# Mutating a minibinder against glucokinase

The target is glucokinase from Bacillota.

Target sequence: MEELTGMKVAAGNDANVAALGEMWLGAGKGHKDLIMVTLGTGVGGGVIVNGQPLTGAHGAGGEIGHLCVNYEEEEHCGCGKQGCLEQYASATGIARLARKRLAADDTASVLRDKETIDAKAVFDALKEGDRLSEEIVEEFGRYLGYAMANLAAVTDPSVIVIGGGVSKAGSILLGYIEKYFAEKVFFANKETKFVLAKLGNDAGICGAARLIL

Starting binder sequence: SRHYDIRFDGISRGVEVDDDTDDIILPEPMRGLSDAEQRRIKRAFAVLVEMQEAGATNEETRARLMEVLR

Here is the predicted structure of the unmutated complex.
Amino acid sequence: MEELTGMKVAAGNDANVAALGEMWLGAGKGHKDLIMVTLGTGVGGGVIVNGQPLTGAHGAGGEIGHLCVNYEEEEHCGCGKQGCLEQYASATGIARLARKRLAADDTASVLRDKETIDAKAVFDALKEGDRLSEEIVEEFGRYLGYAMANLAAVTDPSVIVIGGGVSKAGSILLGYIEKYFAEKVFFANKETKFVLAKLGNDAGICGAARLIL
Amino acid sequence: SRHYDIRFDGISRGVEVDDDTDDIILPEPMRGLSDAEQRRIKRAFAVLVEMQEAGATNEETRARLMEVLR
């Protein structure tokens, strides 16, 4: 009863389950203190402390997409708040940054030739040397890196695992996040590592299996 | 193989089931586990599928899991 009840509490967040999967069989293997960040349509978060998912009193532990990272933001997040990390660092957030940057002036960019601007287009353009796309990715990296530095002060993770569709951009993504993390990180957390998630779509089912065992 | 969506205790996850044997097909990351661990996981997922198809409550499913995984 208590073991399955503990499983129920621990499973209150899908991202926590994926984090447990990555810790067990994926990129978090060998670590007991980690933060998983899923960069998809929104920003999901799973937090593991001393090998245990951080579920919270309301099952909302790890809802990092809703951290306020811009107190001056006037546009509303889908959750109803203003200034959530998700508005900047998700796939839709990156597309939003791109649209705003392109509208700000006439600076040349291959992105202006695209019918639609999504996160993949931004990272593809970055890899081709597009300077405007680099500005957009720098802004993304700043919001996410600063947010991770703040979270590191709370949970002191040994590793931060970056997953979700945006992470398909590859290791170039990590460099932009790590740069801003290092700028704001508390000195005791400076050794925290950033890695790409390994399990992809299997992370959740692996985490669920771990909880049942 | 066929895809089966398990919903249990607020978690929604897909498992693959062999069309011919109805056995649970474990994803690649789990295939490095011991045979005993793999059988235990397959047994647990099979219970979840069976109980969901029977329309069982979460409470009934939890009780069955505890019994099978004892």

All structures and binding effects described here are computed predictions, not measurements.

## Phenylalanine 8 to valine, phenylalanine 45 to tyrosine

The binder is altered by phenylalanine 8 to valine and phenylalanine 45 to tyrosine. Its predicted grip on the target loosens sharply.

In the first strand, Val8 gives up Phe8's contact with target Met7. In the first helix, Phe45 lies against target Ile205, Ala209 and Ile212, and tyrosine adds hydrogen bonds to the backbone there. Meanwhile, binder Arg13 loses hold of target Gly204 and Ile205. The new hydroxyl may disturb a nonpolar fit, though either mutation could be responsible.

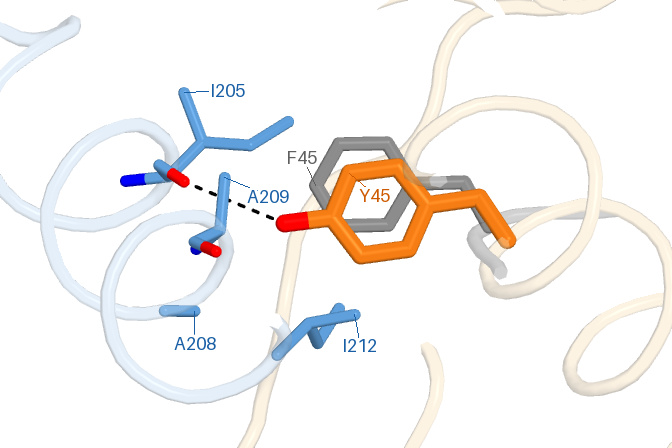
Phenylalanine 45 to tyrosine, with the old side chain gray, the new one orange, and target Ile205, Ala208, Ala209 and Ile212 blue. Throughout, dashed lines are the polar contacts of just the one model drawn; only those that persist from model to model count as bonds in the text.

## Proline 27 to leucine, alanine 44 to glycine

Should proline 27 to leucine and alanine 44 to glycine be made, recognition of the target is expected to deteriorate greatly.

No reliable bound arrangement emerges. In the running best, the binder's loop residue Pro27 rests on target Asp202, and its helical Ala44 on Ile212. Proline stiffens loops and alanine stabilizes helices, so both replacements could make the binding surface floppier.

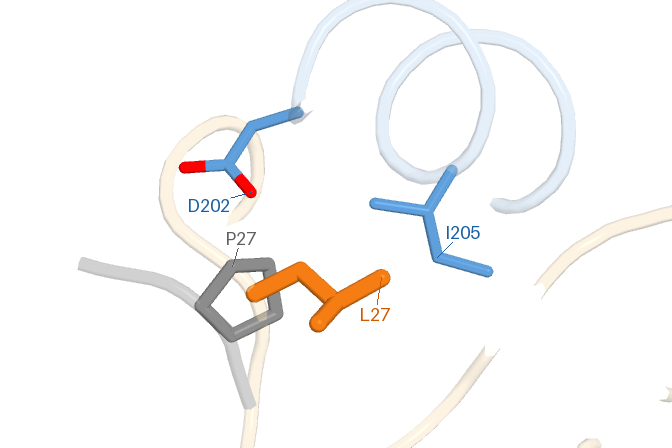
Proline 27 to leucine, overlaid on the earlier pose near target Asp202 and Ile205.

## Arginine 13 to lysine, arginine 40 to valine

Changing arginine 13 to lysine and arginine 40 to valine likely makes a looser binder than the running best.

In the second strand, Lys13 keeps the salt bridge to target Asp14 and the packing against Val17, Gly204 and Ile205, but lacks arginine's hydrogen bonds to the backbone. Val40, in the first helix, still touches target Leu213. Lysine may give up those bonds for nothing in return, or valine may suit the helix poorly.

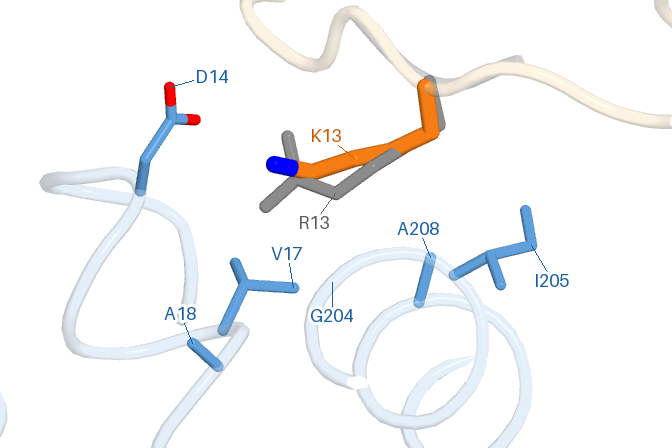
Arginine 13 to lysine beside target Asp14, Val17, Gly204 and Ile205.

## Threonine 57 to serine

Against the target, threonine 57 to serine makes for an essentially unchanged binder in the prediction.

Neither side chain at this loop position makes lasting contact with the target, which probably explains why losing a methyl group matters so little. The starting design remains the running best.

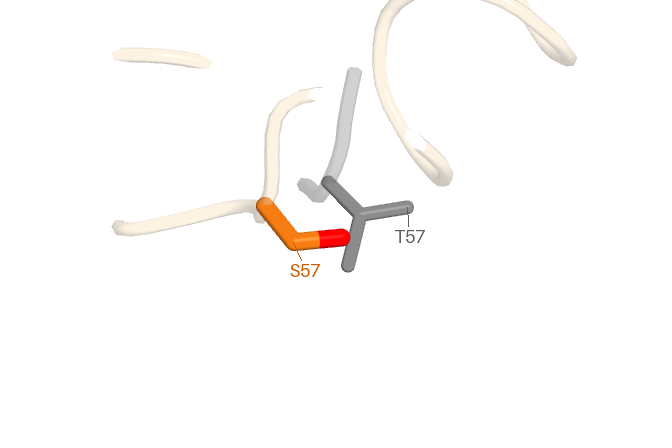
Threonine 57 to serine, with no target residue close enough to draw.

## Glycine 10 to leucine, methionine 30 to serine

With glycine 10 to leucine and methionine 30 to serine in place, predicted binding is far weaker than for the running best.

The complex cannot be modelled with confidence. Binder Met30 normally reaches from a loop onto target Ile205, Cys206 and Ala209, a greasy surface that small, polar serine is ill equipped to cover. Gly10 has no stable target contact, but its loop may need glycine's flexibility.

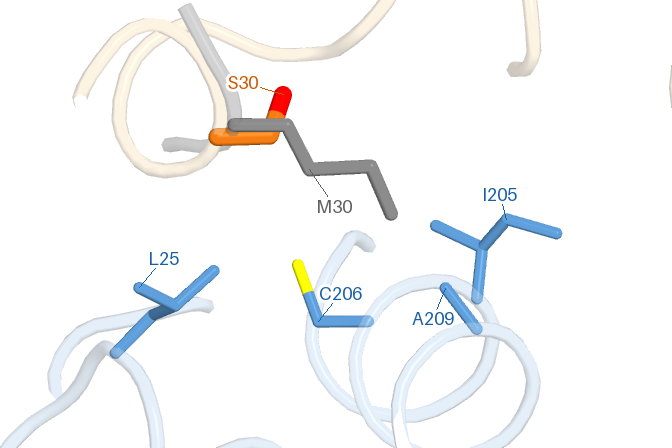
Methionine 30 to serine, overlaid on the earlier pose near target Ile205, Cys206 and Ala209.

## Arginine 40 to glutamate, leucine 69 to methionine

The binder receives arginine 40 to glutamate and leucine 69 to methionine. Its modelled hold on the target slackens.

Glu40 still leans on target Leu213 despite the reversed charge, while Met69 drops the faint contact Leu69 makes with target Ile212. These small shifts do not explain the result, although both candidates that replace Arg40 have now fared worse.

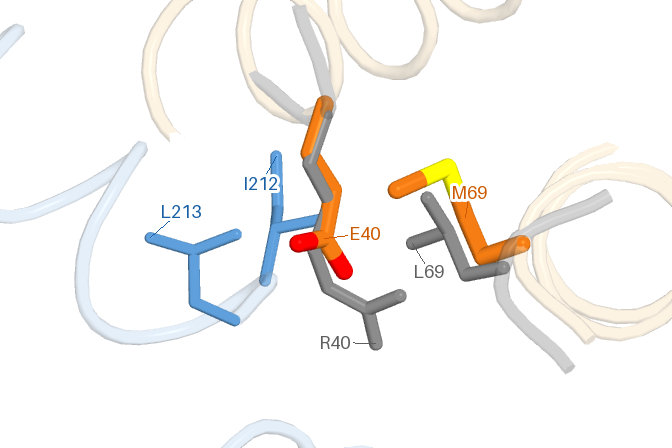
Arginine 40 to glutamate and leucine 69 to methionine near target Ile212 and Leu213.

## Aspartate 9 to glycine

Should aspartate 9 to glycine be made, recognition of the target is predicted to continue much as before.

The binder's loop residue Asp9 lies against target Lys8, whereas glycine only grazes Met7 and Ala11. Opposite charges look like useful partners, but this pair apparently contributes little.

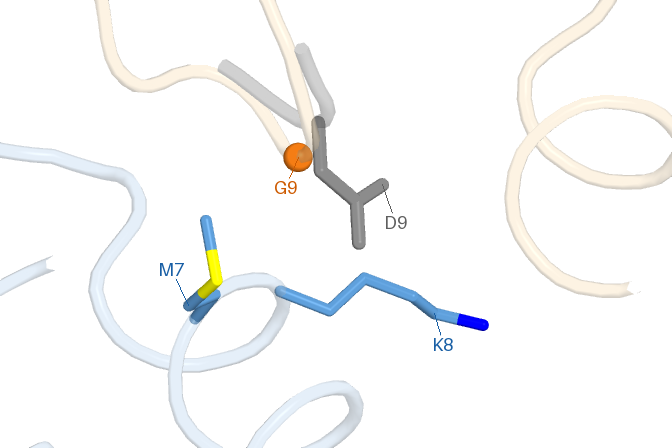
Aspartate 9 to glycine beside target Met7 and Lys8.

## Phenylalanine 8 to tyrosine, leucine 33 to serine

Together, phenylalanine 8 to tyrosine and leucine 33 to serine likely make the binder much looser than the running best.

The prediction gives no trustworthy placement. Tyrosine preserves the ring that meets target Met7, but serine removes the nonpolar side chain with which the binder's loop covers target Trp24. That loss is the more plausible cause, though it is not tested alone.

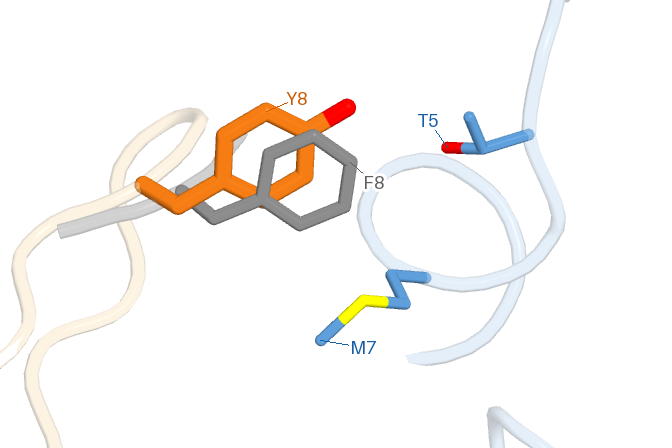
Phenylalanine 8 to tyrosine near target Thr5 and Met7.

## Phenylalanine 45 to tyrosine, arginine 62 to glutamine

Pairing phenylalanine 45 to tyrosine with arginine 62 to glutamine makes for a worse predicted binder.

In the second helix, Gln62 keeps the contact with target Leu4 and removes a positive charge near target Lys8. Tyr45 again hydrogen bonds to the backbone of target Ile205 and Ala209, and binder Arg13 again shifts, now losing its links to target Asp14, Val17 and Gly204. The repetition suggests that tyrosine gains its bonds at a cost to neighbouring contacts.

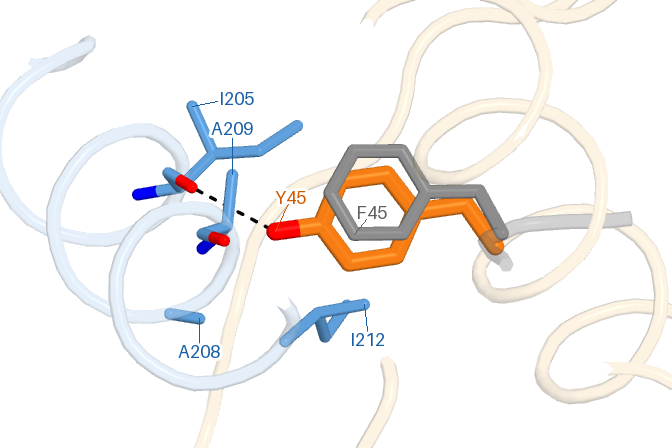
Phenylalanine 45 to tyrosine against target Ile205, Ala208, Ala209 and Ile212.

## Isoleucine 41 to threonine, arginine 62 to isoleucine

With isoleucine 41 to threonine and arginine 62 to isoleucine in place, computed binding falls far below that of the running best.

No convincing complex forms in the model. Ile41, in the binder's first helix, normally nestles against target Ala209 and Leu213, and threonine would bring a hydroxyl to that nonpolar spot. The change at position 62, beside target Leu4, may also contribute.

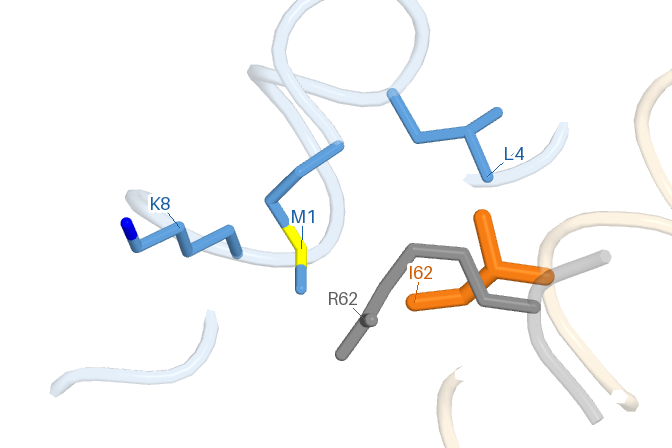
Arginine 62 to isoleucine near target Met1, Leu4 and Lys8.

## Leucine 33 to phenylalanine, arginine 62 to lysine

The binder is changed by leucine 33 to phenylalanine and arginine 62 to lysine. Its expected grip on the target weakens.

Phe33 touches target Leu25 as well as Trp24, but Lys62 lets go of target Leu4. Binder Met30 also slips off target Ile205, and binder Arg40 off Leu213. The bulkier ring may be nudging its neighbours out of place.

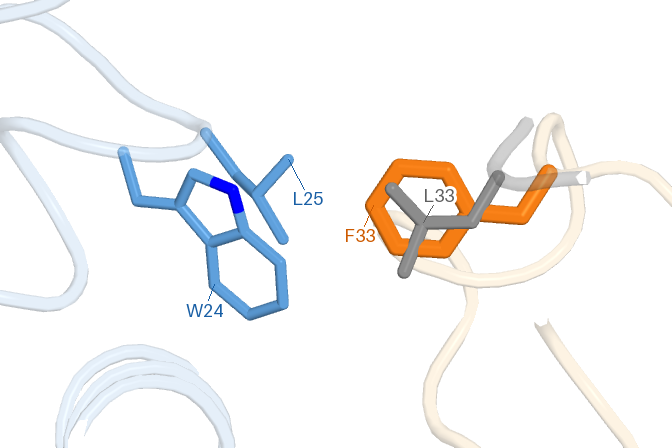
Leucine 33 to phenylalanine beside target Trp24 and Leu25.

## Valine 47 to alanine, leucine 48 to isoleucine

Should valine 47 to alanine and leucine 48 to isoleucine be made, recognition of the target is predicted to improve.

Both sit in the first helix. Position 47 stays clear of the target, and position 48 only brushes target Ile212 before and after, so the contacts offer no explanation. Alanine's preference for helices or a change in internal packing might help. Both mutations carry forward into the new running best.

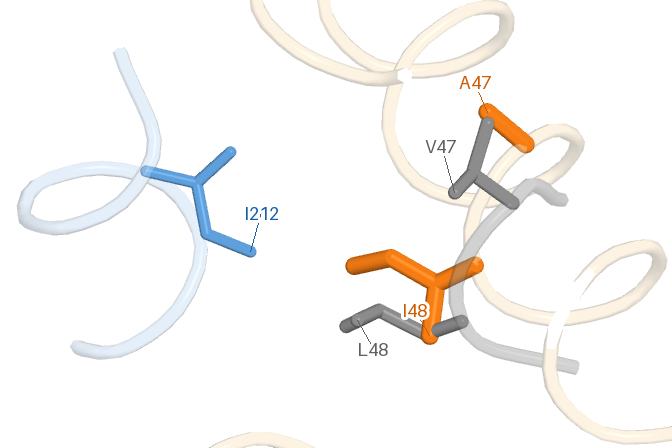
Valine 47 to alanine and leucine 48 to isoleucine near target Ile212.

## Arginine 13 to phenylalanine

Changing arginine 13 to phenylalanine likely makes a tighter binder than the running best.

The salt bridge to target Asp14 and the hydrogen bond to Gly204 disappear, and the ring settles on target Ile205 and Ala208. Binder Ile11 now reaches target Val17, while binder Val15 leaves Ile205. Charged groups pay a price for shedding water, so covering this surface with a nonpolar ring may be the better bargain. Phe13 joins the running best.

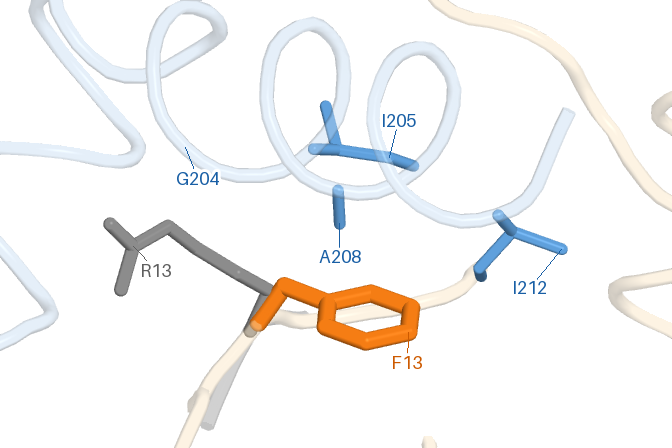
Arginine 13 to phenylalanine near target Gly204, Ile205, Ala208 and Ile212, with the old binder overlaid on the new pose.

## Phenylalanine 8 to glutamine, leucine 69 to lysine

Against the target, phenylalanine 8 to glutamine with leucine 69 to lysine makes for no real predicted change.

By now binder Phe8 only skims target Met7, and glutamine does the same. Lys69 loses slight contacts with target Ile212 and Leu213. Both positions seem peripheral enough to accept polar side chains.

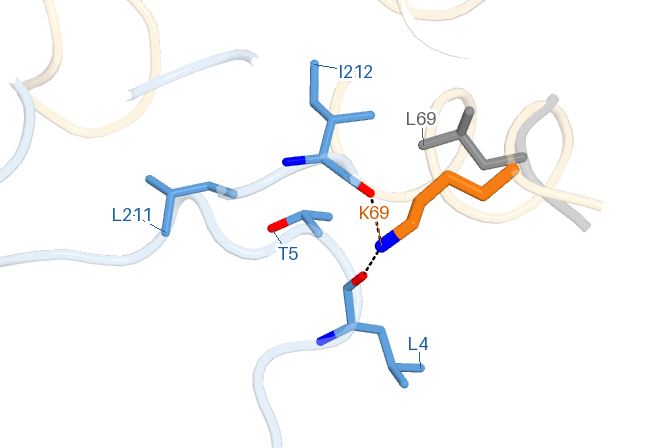
Leucine 69 to lysine near target Leu4, Thr5, Leu211 and Ile212, with the old binder overlaid on the new pose.

## Phenylalanine 8 to methionine

With phenylalanine 8 to methionine in place, modelled binding is about the same as for the running best.

Met8 also just grazes target Met7. Binder Ser12 gains a hydrogen bond to target Asp14 and binder Ile11 leaves target Leu211, with no net benefit. This tolerance hints that the earlier losses involving position 8 owe more to the accompanying mutations.

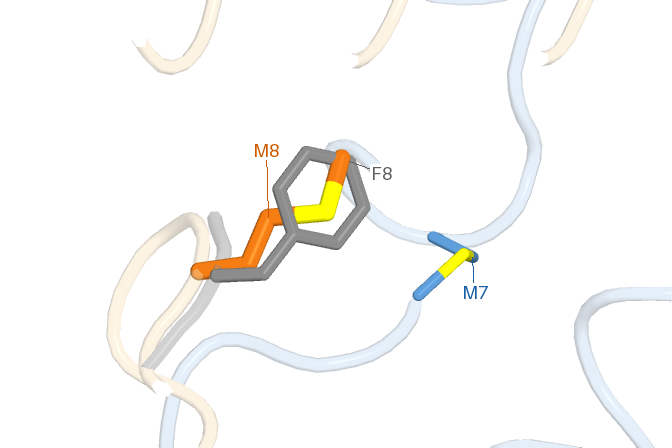
Phenylalanine 8 to methionine beside target Met7, with the old binder overlaid on the new pose.

## Leucine 33 to glycine, phenylalanine 45 to leucine

The binder takes on leucine 33 to glycine and phenylalanine 45 to leucine. Its predicted grip on the target loosens.

Gly33 abandons target Trp24, although binder Met30 now touches it. Leu45 keeps target Ile205 but no longer reaches Ala209 or Ile212, and binder Pro29 loses target Asp202 and Cys206. Both mutations shrink nonpolar side chains, probably leaving the surface less well covered.

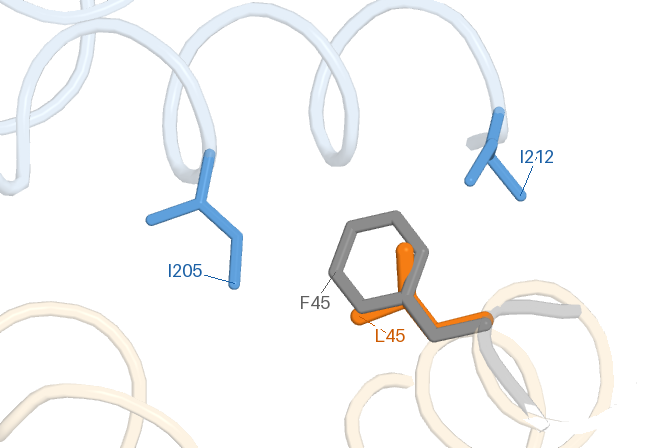
Phenylalanine 45 to leucine near target Ile205 and Ile212, with the old binder overlaid on the new pose.

## What this target wants from a binder

The best design carries valine 47 to alanine, leucine 48 to isoleucine and arginine 13 to phenylalanine. It is predicted to bind far better than the start, with a confidently modelled interface.

Final binder sequence: SRHYDIRFDGISFGVEVDDDTDDIILPEPMRGLSDAEQRRIKRAFAAIVEMQEAGATNEETRARLMEVLR

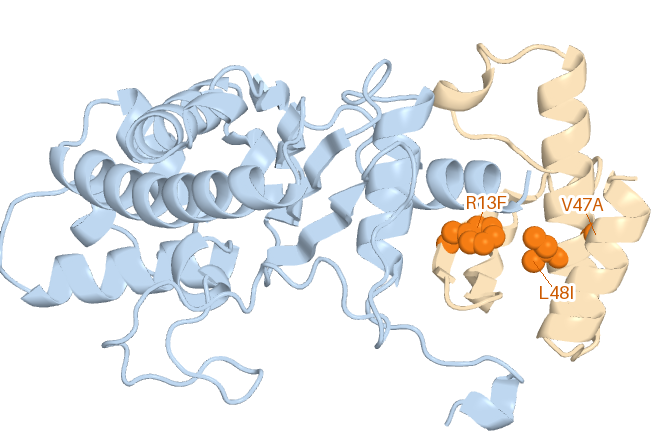
The final complex, with the target pale blue, the binder pale orange and the changed side chains as orange spheres.

The predictions favor nonpolar coverage of the target helix bearing Ile205, Cys206, Ala208, Ala209, Leu211 and Ile212. The binder supplies it through Ile11 and Phe13 in the second strand, Met30 in a loop, and Ile41 and Phe45 in the first helix. Around these, binder Pro27 and Pro29 rest on target Asp202, Leu33 covers target Trp24, and Arg40 leans on target Leu213.

The clearest preference is for an aromatic ring over arginine at binder position 13. With less certainty, since the evidence comes from paired mutations, the predictions favor keeping Pro27, Leu33, Arg40, Phe45 and Arg62, along with the new Ala47 and Ile48. Binder positions 8, 9, 57 and 69 tolerate some change. The models argue against small or polar replacements at positions 30, 33 and 41, glycine at 44, and a hydroxyl on the ring at 45, even when it makes new hydrogen bonds.